# Minibinder mutations against a Pseudoalteromonadaceae sensor histidine kinase

Target, a sensor histidine kinase: MSDFVQGYGKFAKLPEPKVQANDWGQIIAMLKSQWQFVDLSEPGQIVYADPVQLEQLLINLLKNAHESGSLAADVCIKLEQRQNESCISVMDKGKGISEAVMANALIPFYSTKPSGSGLGLALCREIADAHHGHIGLFNRDEGGLTVRVVLPFQ

Starting binder: NREDNIHKAKSYLTILAFMPSESVYEKLLEAAKKLSKEEVKEILEEKLEIFSKQLPGELYEYMKKVKKSIMDYFNQ

Co-folded model of the target and the binder:
């Protein structure tokens, strides 16, 4: 297990991000063409990230939320800005995750879902790490999961 | 520009190994079409050589098909 995980992560490394300013509203409009969710973000925001990697990050987070058992109408996304970082949260009202799953959810090929390859959240971690940020998973008090990605400003 | 397309091709190739999908494949191909045959071959061979030792068999076979499909475009 650990040798495979280390080996896979090593050669699966993404290229260094080409960070640029991304209009959040345009990203959301594109995502809404394929995904149902509520954007809770204040209007007029910019996210500094590699646009290819950012798009894939958001797609994987939304896919995870829709595969959680949540109603599609309960899937939410929120961008919050702090002094030196952007914080992106994707929230659902699905089944959440156990402590055992929490400890392993970011490991490649770990999945509790019949249709899952076990790589979606691992890719999200790799994208966050490439941007020198981080990813966290938090069970919601009202049921469901929040996946939060923090991306430093450039 | 050429540097942007090299970056896109490398990014999409890595993403595809994590998450096979037709839409990511098409984005990879579109970036590759804007590069020289030699550049595309180098990118694909570098990644697939590494993948041959460490990817699960099904994913590696898929990635070999991806390489063949992309190189077929250049050999027309």
């Amino acid at each position: 297990m650990s040798d495979f995980v280390q080996g896979y992560g090593k050669f699966a490394k993404l290229p260094e991000p080409k960070v640029q300013a991304n209009d959040w509203g345009q990203i959301i409009a594109m995502l809404k063409s394929q995904w149902q969710f509520v954007d809770l973000s204040e209007p007029g925001q910019i996210v500094y990230a590699d646009p290819v990697q950012l798009e894939q990050l958001l797609i994987n987070l939304l896919k995870n939320a829709h595969e959680s058992g949540s109603l599609a109408a309960d899937v939410c996304i929120k961008l919050e800005q702090r002094q030196n970082e952007s914080c992106i949260s994707v929230m659902d009202k699905g089944k959440g995750i156990s402590e055992a799953v929490m400890a392993n959810a970011l490991i490649p090929f770990y999945s509790t879902k019949p249709s899952g390859s076990g790589l979606g959240l691992a890719l999200c971690r790799e994208i966050a790490d490439a941007h020198h940020g981080h990813i966290g998973l938090f069970n919601r008090d009202e049921g469901g999961l929040t996946v939060r990605v923090v991306l430093p400003f450039q | 520009n050429r540097e942007d397309n090299i970056h896109k091709a490398k990014s999409y190739l890595t993403i595809l190994a994590f998450m096979p999908s037709e839409s990511v494949y098409e984005k990879l191909l579109e970036a590759a079409k804007k590069l020289s045959k030699e550049e595309v071959k180098e990118i694909l061979e570098e990644k697939l050589e590494i993948f041959s030792k460490q990817l699960p068999g099904e994913l590696y076979e898929y990635m070999k098909k991806v390489k063949k499909s992309i190189m077929d475009y250049f050999n027309q």

Every binding outcome here is computed from predicted structures, and neither structures nor outcomes are measured.

## Round 1: Phe18Tyr

Binder Phe18, in helix 1, nestles among target Tyr8, Ala12, Leu119, Ala122, Leu123 and Glu126. Phe18Tyr is predicted to destabilize the complex. No reliable pose emerges, possibly because the added hydroxyl is costly to bury in this largely nonpolar pocket. The starting design remains the current lead.

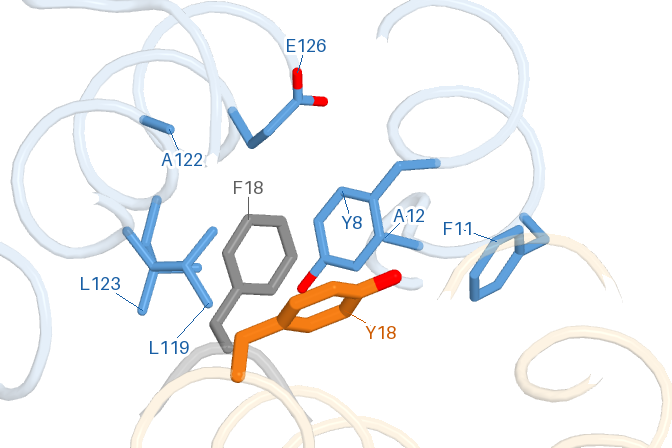
Phe18Tyr is overlaid on the earlier pose, with the old side chain gray, the new one orange and target residues, including Ala12 and Leu123, blue. In every panel, a dashed line is a polar contact in that particular model; the description keeps to bonds found in a majority of the models.

## Round 2: Lys8Pro

Binder Lys8, in helix 1, only grazes target Val52. With Lys8Pro, the modelled binder appears to bind less tightly. Its placement is uncertain, probably because proline disrupts the helix carrying much of the interface.

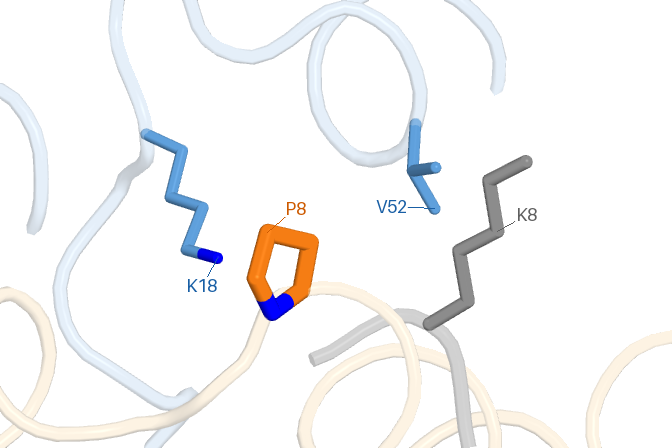
Lys8Pro is overlaid on the earlier pose near target Lys18 and Val52.

## Round 3: His7Phe + Phe51Val

Binder His7 (helix 1) hydrogen-bonds to target Asp50 and rests against Pro15, Pro17 and Lys18, while binder Phe51 (helix 3) meets target Phe11. Predicted binding after both mutations is worse than that of the current lead. No dependable pose results, and either change could be responsible.

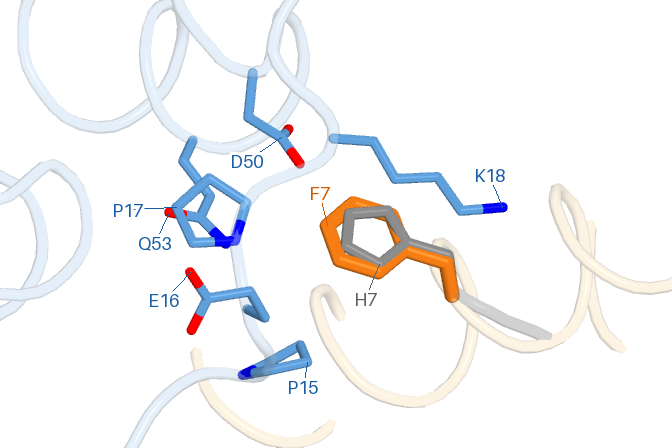
His7Phe is overlaid on the earlier pose near target Pro15 and Asp50.

## Round 4: His7Phe

Binder His7, the partner of target Asp50, now changes alone. Given His7Phe, the binder is expected to bind worse. The pose is again uncertain, so this mutation suffices to do harm, probably because phenylalanine cannot hydrogen-bond to the aspartate.

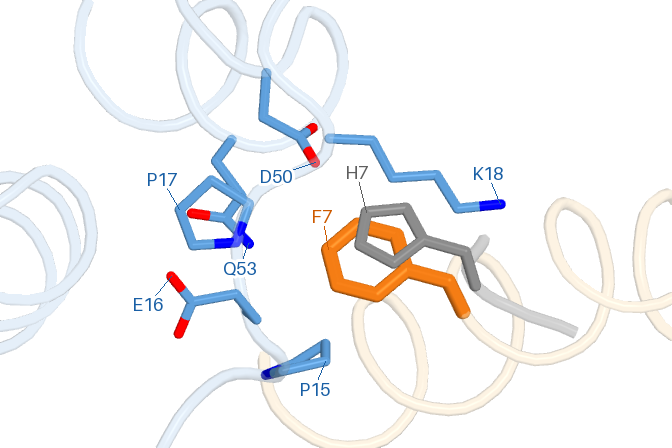
His7Phe is laid onto the earlier pose beside target Lys18 and Asp50.

## Round 5: Phe18Leu + Pro56Leu

Binder Phe18 occupies its pocket, and loop residue Pro56 touches target Phe4 and Phe109. Once both become leucine, the predicted interaction is undermined. No clear pose remains, which may reflect poorer pocket filling, a reshaped loop or both.

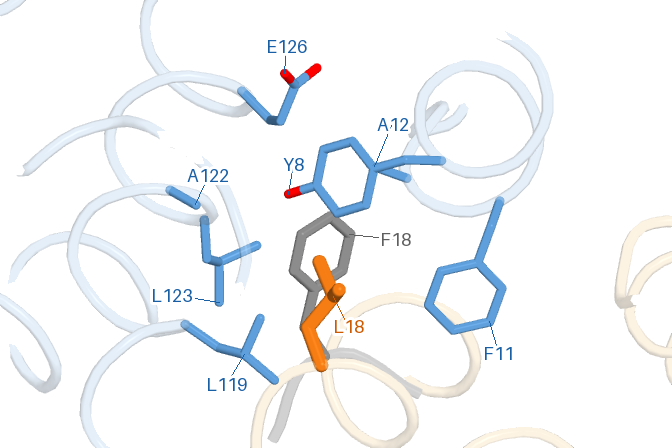
Phe18Leu is shown with target Ala12, Leu119 and Leu123.

## Round 6: Ser11Gly + Tyr12Glu + Leu55Lys

In binder helix 1, Ser11 skims target Leu14, Pro15, Val52 and Gln53, and Tyr12 leans on target Val52. Binder loop residue Leu55 contacts target Tyr8 and Phe11. Together the mutations destabilize the modelled complex, leaving its pose unresolved. Glycine may loosen the helix, and the new charges may suit these mostly nonpolar surfaces poorly.

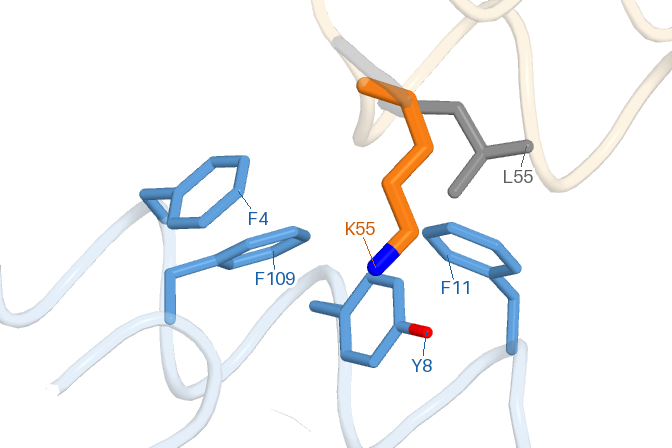
Leu55Lys is overlaid on the earlier pose near target Tyr8 and Phe11.

## Round 7: Met19Gln + Gln54Glu

Binder Met19 (loop) lies against target Leu119 and Gly120, and binder Gln54 (helix 3) against target Gly7 and Phe11. With these mutations, the binder is predicted to bind more tightly and becomes the current lead.

Binder Glu54 contacts target Gly9, Lys10 and Phe11, hydrogen-bonding to the backbone of the latter two. Binder Gln19 merely brushes target Lys63, and binder Phe18 trades target Tyr8 for Phe11. The hydrogen bonds could explain the gain, though neither mutation is tested alone.

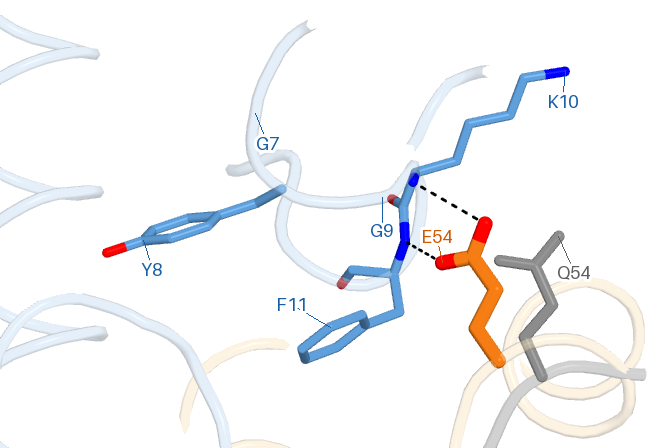
Gln54Glu is shown with target Gly9, Lys10 and Phe11.

## Round 8: Phe18Ile + Pro56Ala

Binder Phe18 touches target Phe11, Ala12, Ala122, Leu123 and Glu126, and binder Pro56 touches target Phe109. Computed binding after this pair falls below that of the current lead. Binder Ile18 misses target Phe11 and Ala122, and the new alanine finds no lasting partner, suggesting that the smaller side chains leave gaps.

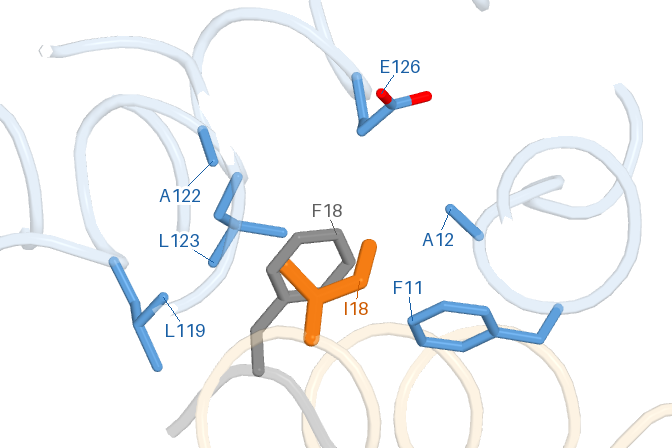
Phe18Ile appears beside target Ala12, Leu123 and Glu126.

## Round 9: Val24Asp + Glu54Thr

Binder Val24 (helix 2) just reaches target Gln56, while binder Glu54 bonds to the target backbone. Given both mutations, the binder is expected to bind far worse. It has no reliable pose. Threonine may be too short to keep those bonds, and aspartate may be costly to shield from water.

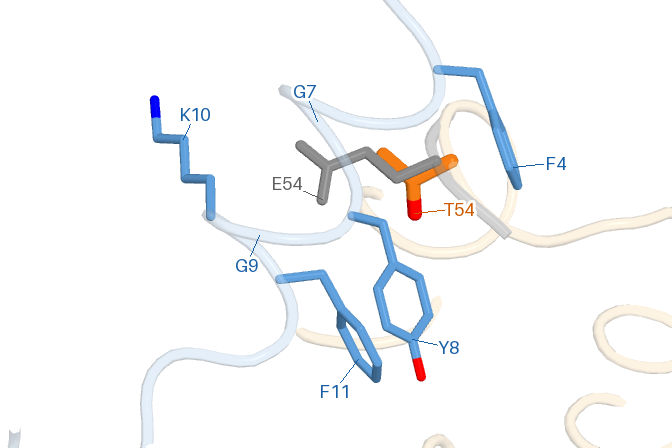
Glu54Thr is shown with target Lys10 and Phe11.

## Round 10: Phe18Ser + Glu54Ile

Binder Phe18 and Glu54 both contact target Phe11 and its neighbours. Once they are replaced, the predicted interaction is severely undermined. No convincing pose survives, plausibly because serine leaves the pocket empty and isoleucine's side chain cannot hydrogen-bond.

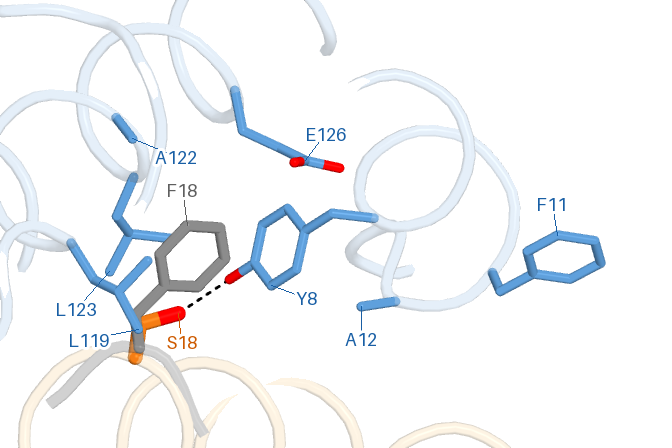
Phe18Ser appears among target Phe11, Ala12 and Leu123.

## Round 11: Ile15Ala + Lys27Arg + Glu54Asp

Binder Ile15 (helix 1) contacts target Gln56 and Leu123, binder Lys27 (helix 2) forms a salt bridge with target Glu55, and binder Glu54 holds the target backbone. The combination is computed to destabilize the complex.

Arginine keeps the salt bridge, but alanine loses target Leu123, and the new aspartate sits near target Asp3. Lost packing and like-charge repulsion may both contribute.

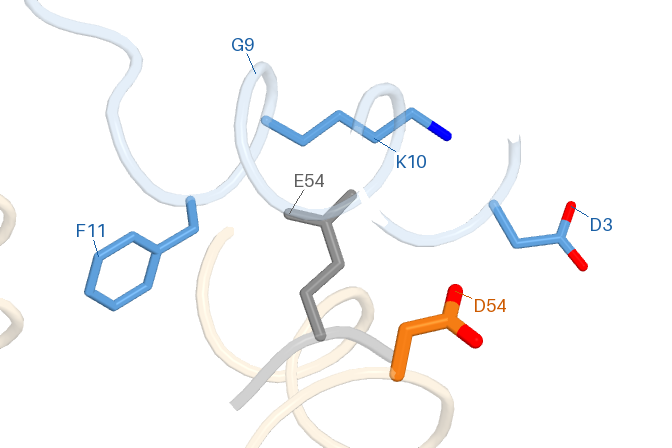
Glu54Asp is shown with target Asp3, Lys10 and Phe11.

## Round 12: Phe18Trp

Binder Phe18 spans the pocket from target Phe11 and Ala12 to Ala122, Leu123 and Glu126. With Phe18Trp, the modelled binder appears to bind more tightly and becomes the current lead.

Tryptophan keeps those contacts, adds target Pro108 and Leu119, and hydrogen-bonds to the backbone of target Ala12. Its larger ring probably fills the pocket better while offering a donor where tyrosine cannot. Nearby, binder Gln19 gains a hydrogen bond to target Asn60, although binder His7 loses some packing.

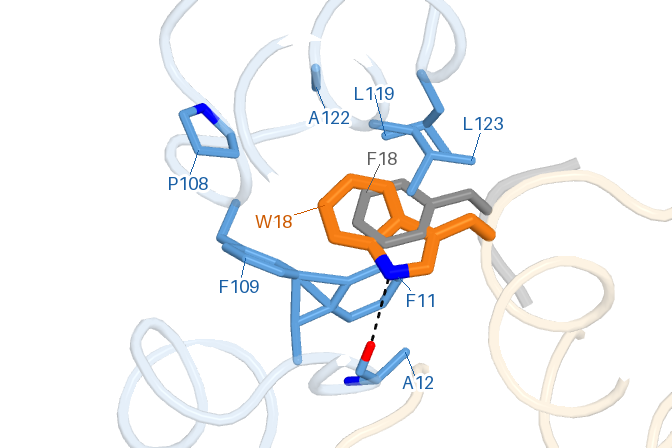
Phe18Trp appears among target Ala12, Pro108 and Leu119.

## Round 13: Lys47Tyr

Binder Lys47 (helix 3) makes only glancing contact with target Lys13. Predicted binding after Lys47Tyr is on par with that of the current lead, and the mutation is not kept. Tyrosine just skims target Pro15, so neither side chain seems to contribute much.

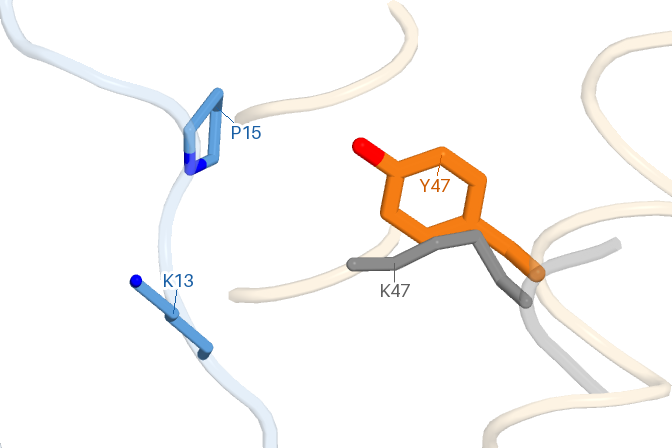
Lys47Tyr is shown with target Lys13 and Pro15.

## Round 14: Thr14Ile + Ile15Met + Ser21Asp

In binder helix 1, Thr14 touches target Ala12 and Leu14, and Ile15 touches target Gln56. Binder loop residue Ser21 has no consistent partner. Given these mutations, the binder is expected to bind better, and all are carried forward.

Isoleucine adds target Lys13, methionine spreads across target Leu14, Val52, Gln53, Gln56 and Leu123, and aspartate lightly approaches target Gln56 and Lys63. Broader packing may outweigh a lost salt bridge between binder Asp4 and target Lys18, but the individual effects cannot be separated.

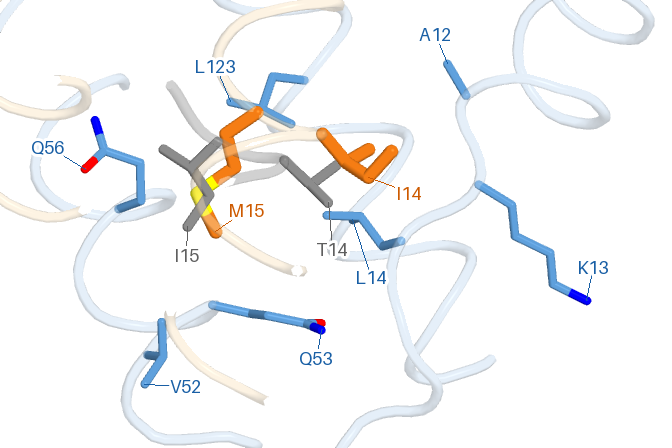
Ile15Met and Thr14Ile are shown with target Leu14, Val52 and Leu123.

## Round 15: Glu46Lys + Leu55Ser

Binder Glu46 (helix 3) has no persistent target contact, while binder Leu55 rests on target Tyr8 and Phe11. Once both change, the predicted interaction is strengthened, making this variant the current lead.

Lysine likewise finds no partner, and serine retains only target Phe11, so their own contacts do not explain the gain. A small repositioning might: binder Gln19 and Pro20 now meet target Phe109, and binder Phe51 meets target Ala12.

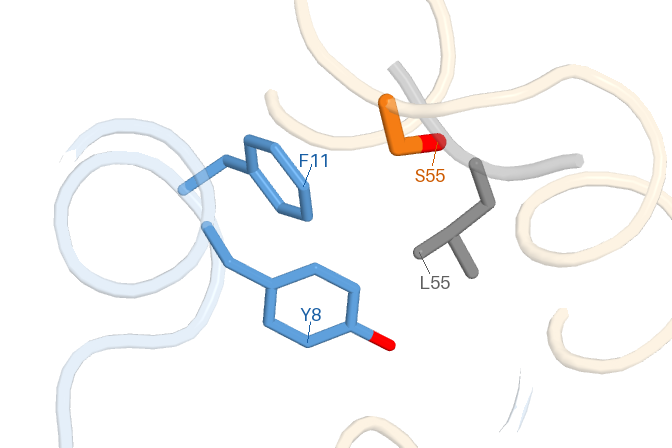
Leu55Ser appears beside target Tyr8 and Phe11.

## Round 16: Leu59Lys

Binder Leu59 (helix 4) sits against target Tyr8, Phe11 and Tyr110. Leu59Lys is predicted to destabilize the complex greatly. Lysine touches only target Phe109, and binder Gln19 and Pro56 also lose contacts. The aromatic cluster probably prefers a hydrophobic side chain to a charged one.

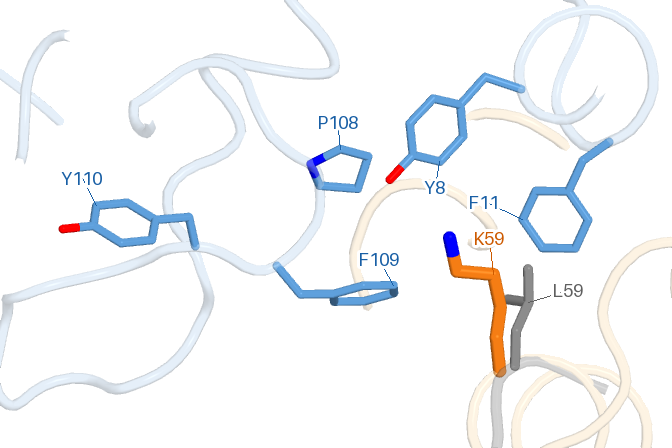
Leu59Lys is shown with target Tyr8, Phe11, Phe109 and Tyr110.

## Round 17: His7Asp + Ile14Val + Trp18Met

Binder His7 bonds to target Asp50, binder Ile14 lines target Ala12 through Leu14, and binder Trp18 fills the pocket. With these mutations, the modelled binder appears to bind far less tightly. Its pose is unresolved. Aspartate may repel target Asp50, while the smaller valine and methionine may give up packing.

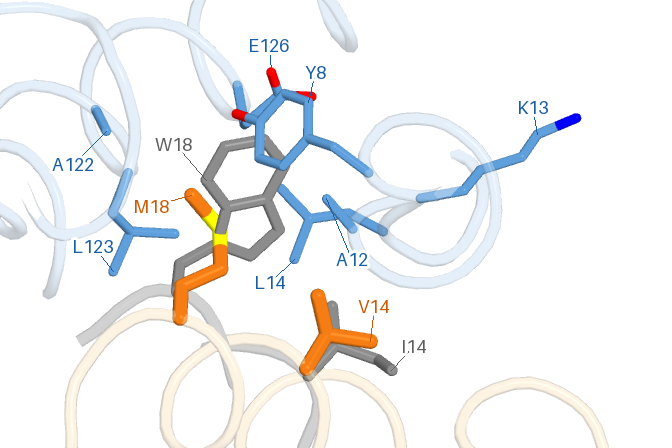
Trp18Met and Ile14Val appear with target Ala12, Leu14 and Leu123.

## What the target wants

The best design is the round 15 lead, Thr14Ile + Ile15Met + Phe18Trp + Met19Gln + Ser21Asp + Glu46Lys + Gln54Glu + Leu55Ser. Its interface is confidently modelled, with predicted binding far better than at the start.

Final binder: NREDNIHKAKSYLIMLAWQPDESVYEKLLEAAKKLSKEEVKEILEKKLEIFSKESPGELYEYMKKVKKSIMDYFNQ

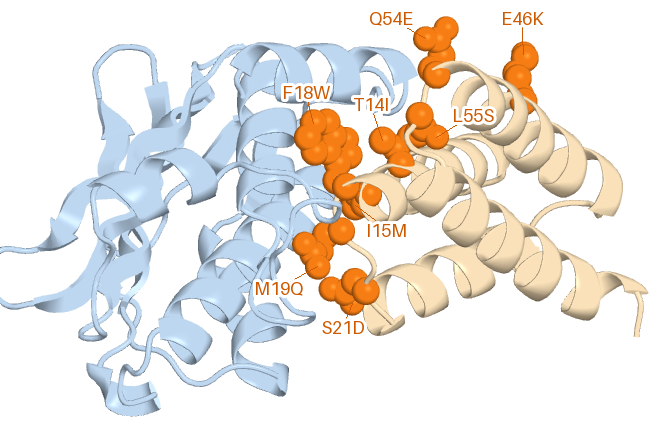
The final complex shows the target in pale blue, the binder in pale orange and the mutated side chains as orange spheres.

The predictions favor an interface built on binder helix 1, with tryptophan at 18 for the pocket around target Ala12 and Leu123, and a hydrogen-bonding histidine at 7 for target Asp50. They also favor hydrophobic leucine at binder position 59, against the target's aromatic cluster.

Combined mutations support, less directly, bulky nonpolar side chains at binder positions 14 and 15, glutamine at 19, glutamate at 54, serine at 55, and aspartate at 21, which finishes in a salt bridge with target Lys63.

In the binder, the predictions disfavor proline at 8, phenylalanine at 7, tyrosine at 18 and lysine at 59. Every combination that shrinks residue 18 or replaces Glu54 also fares worse.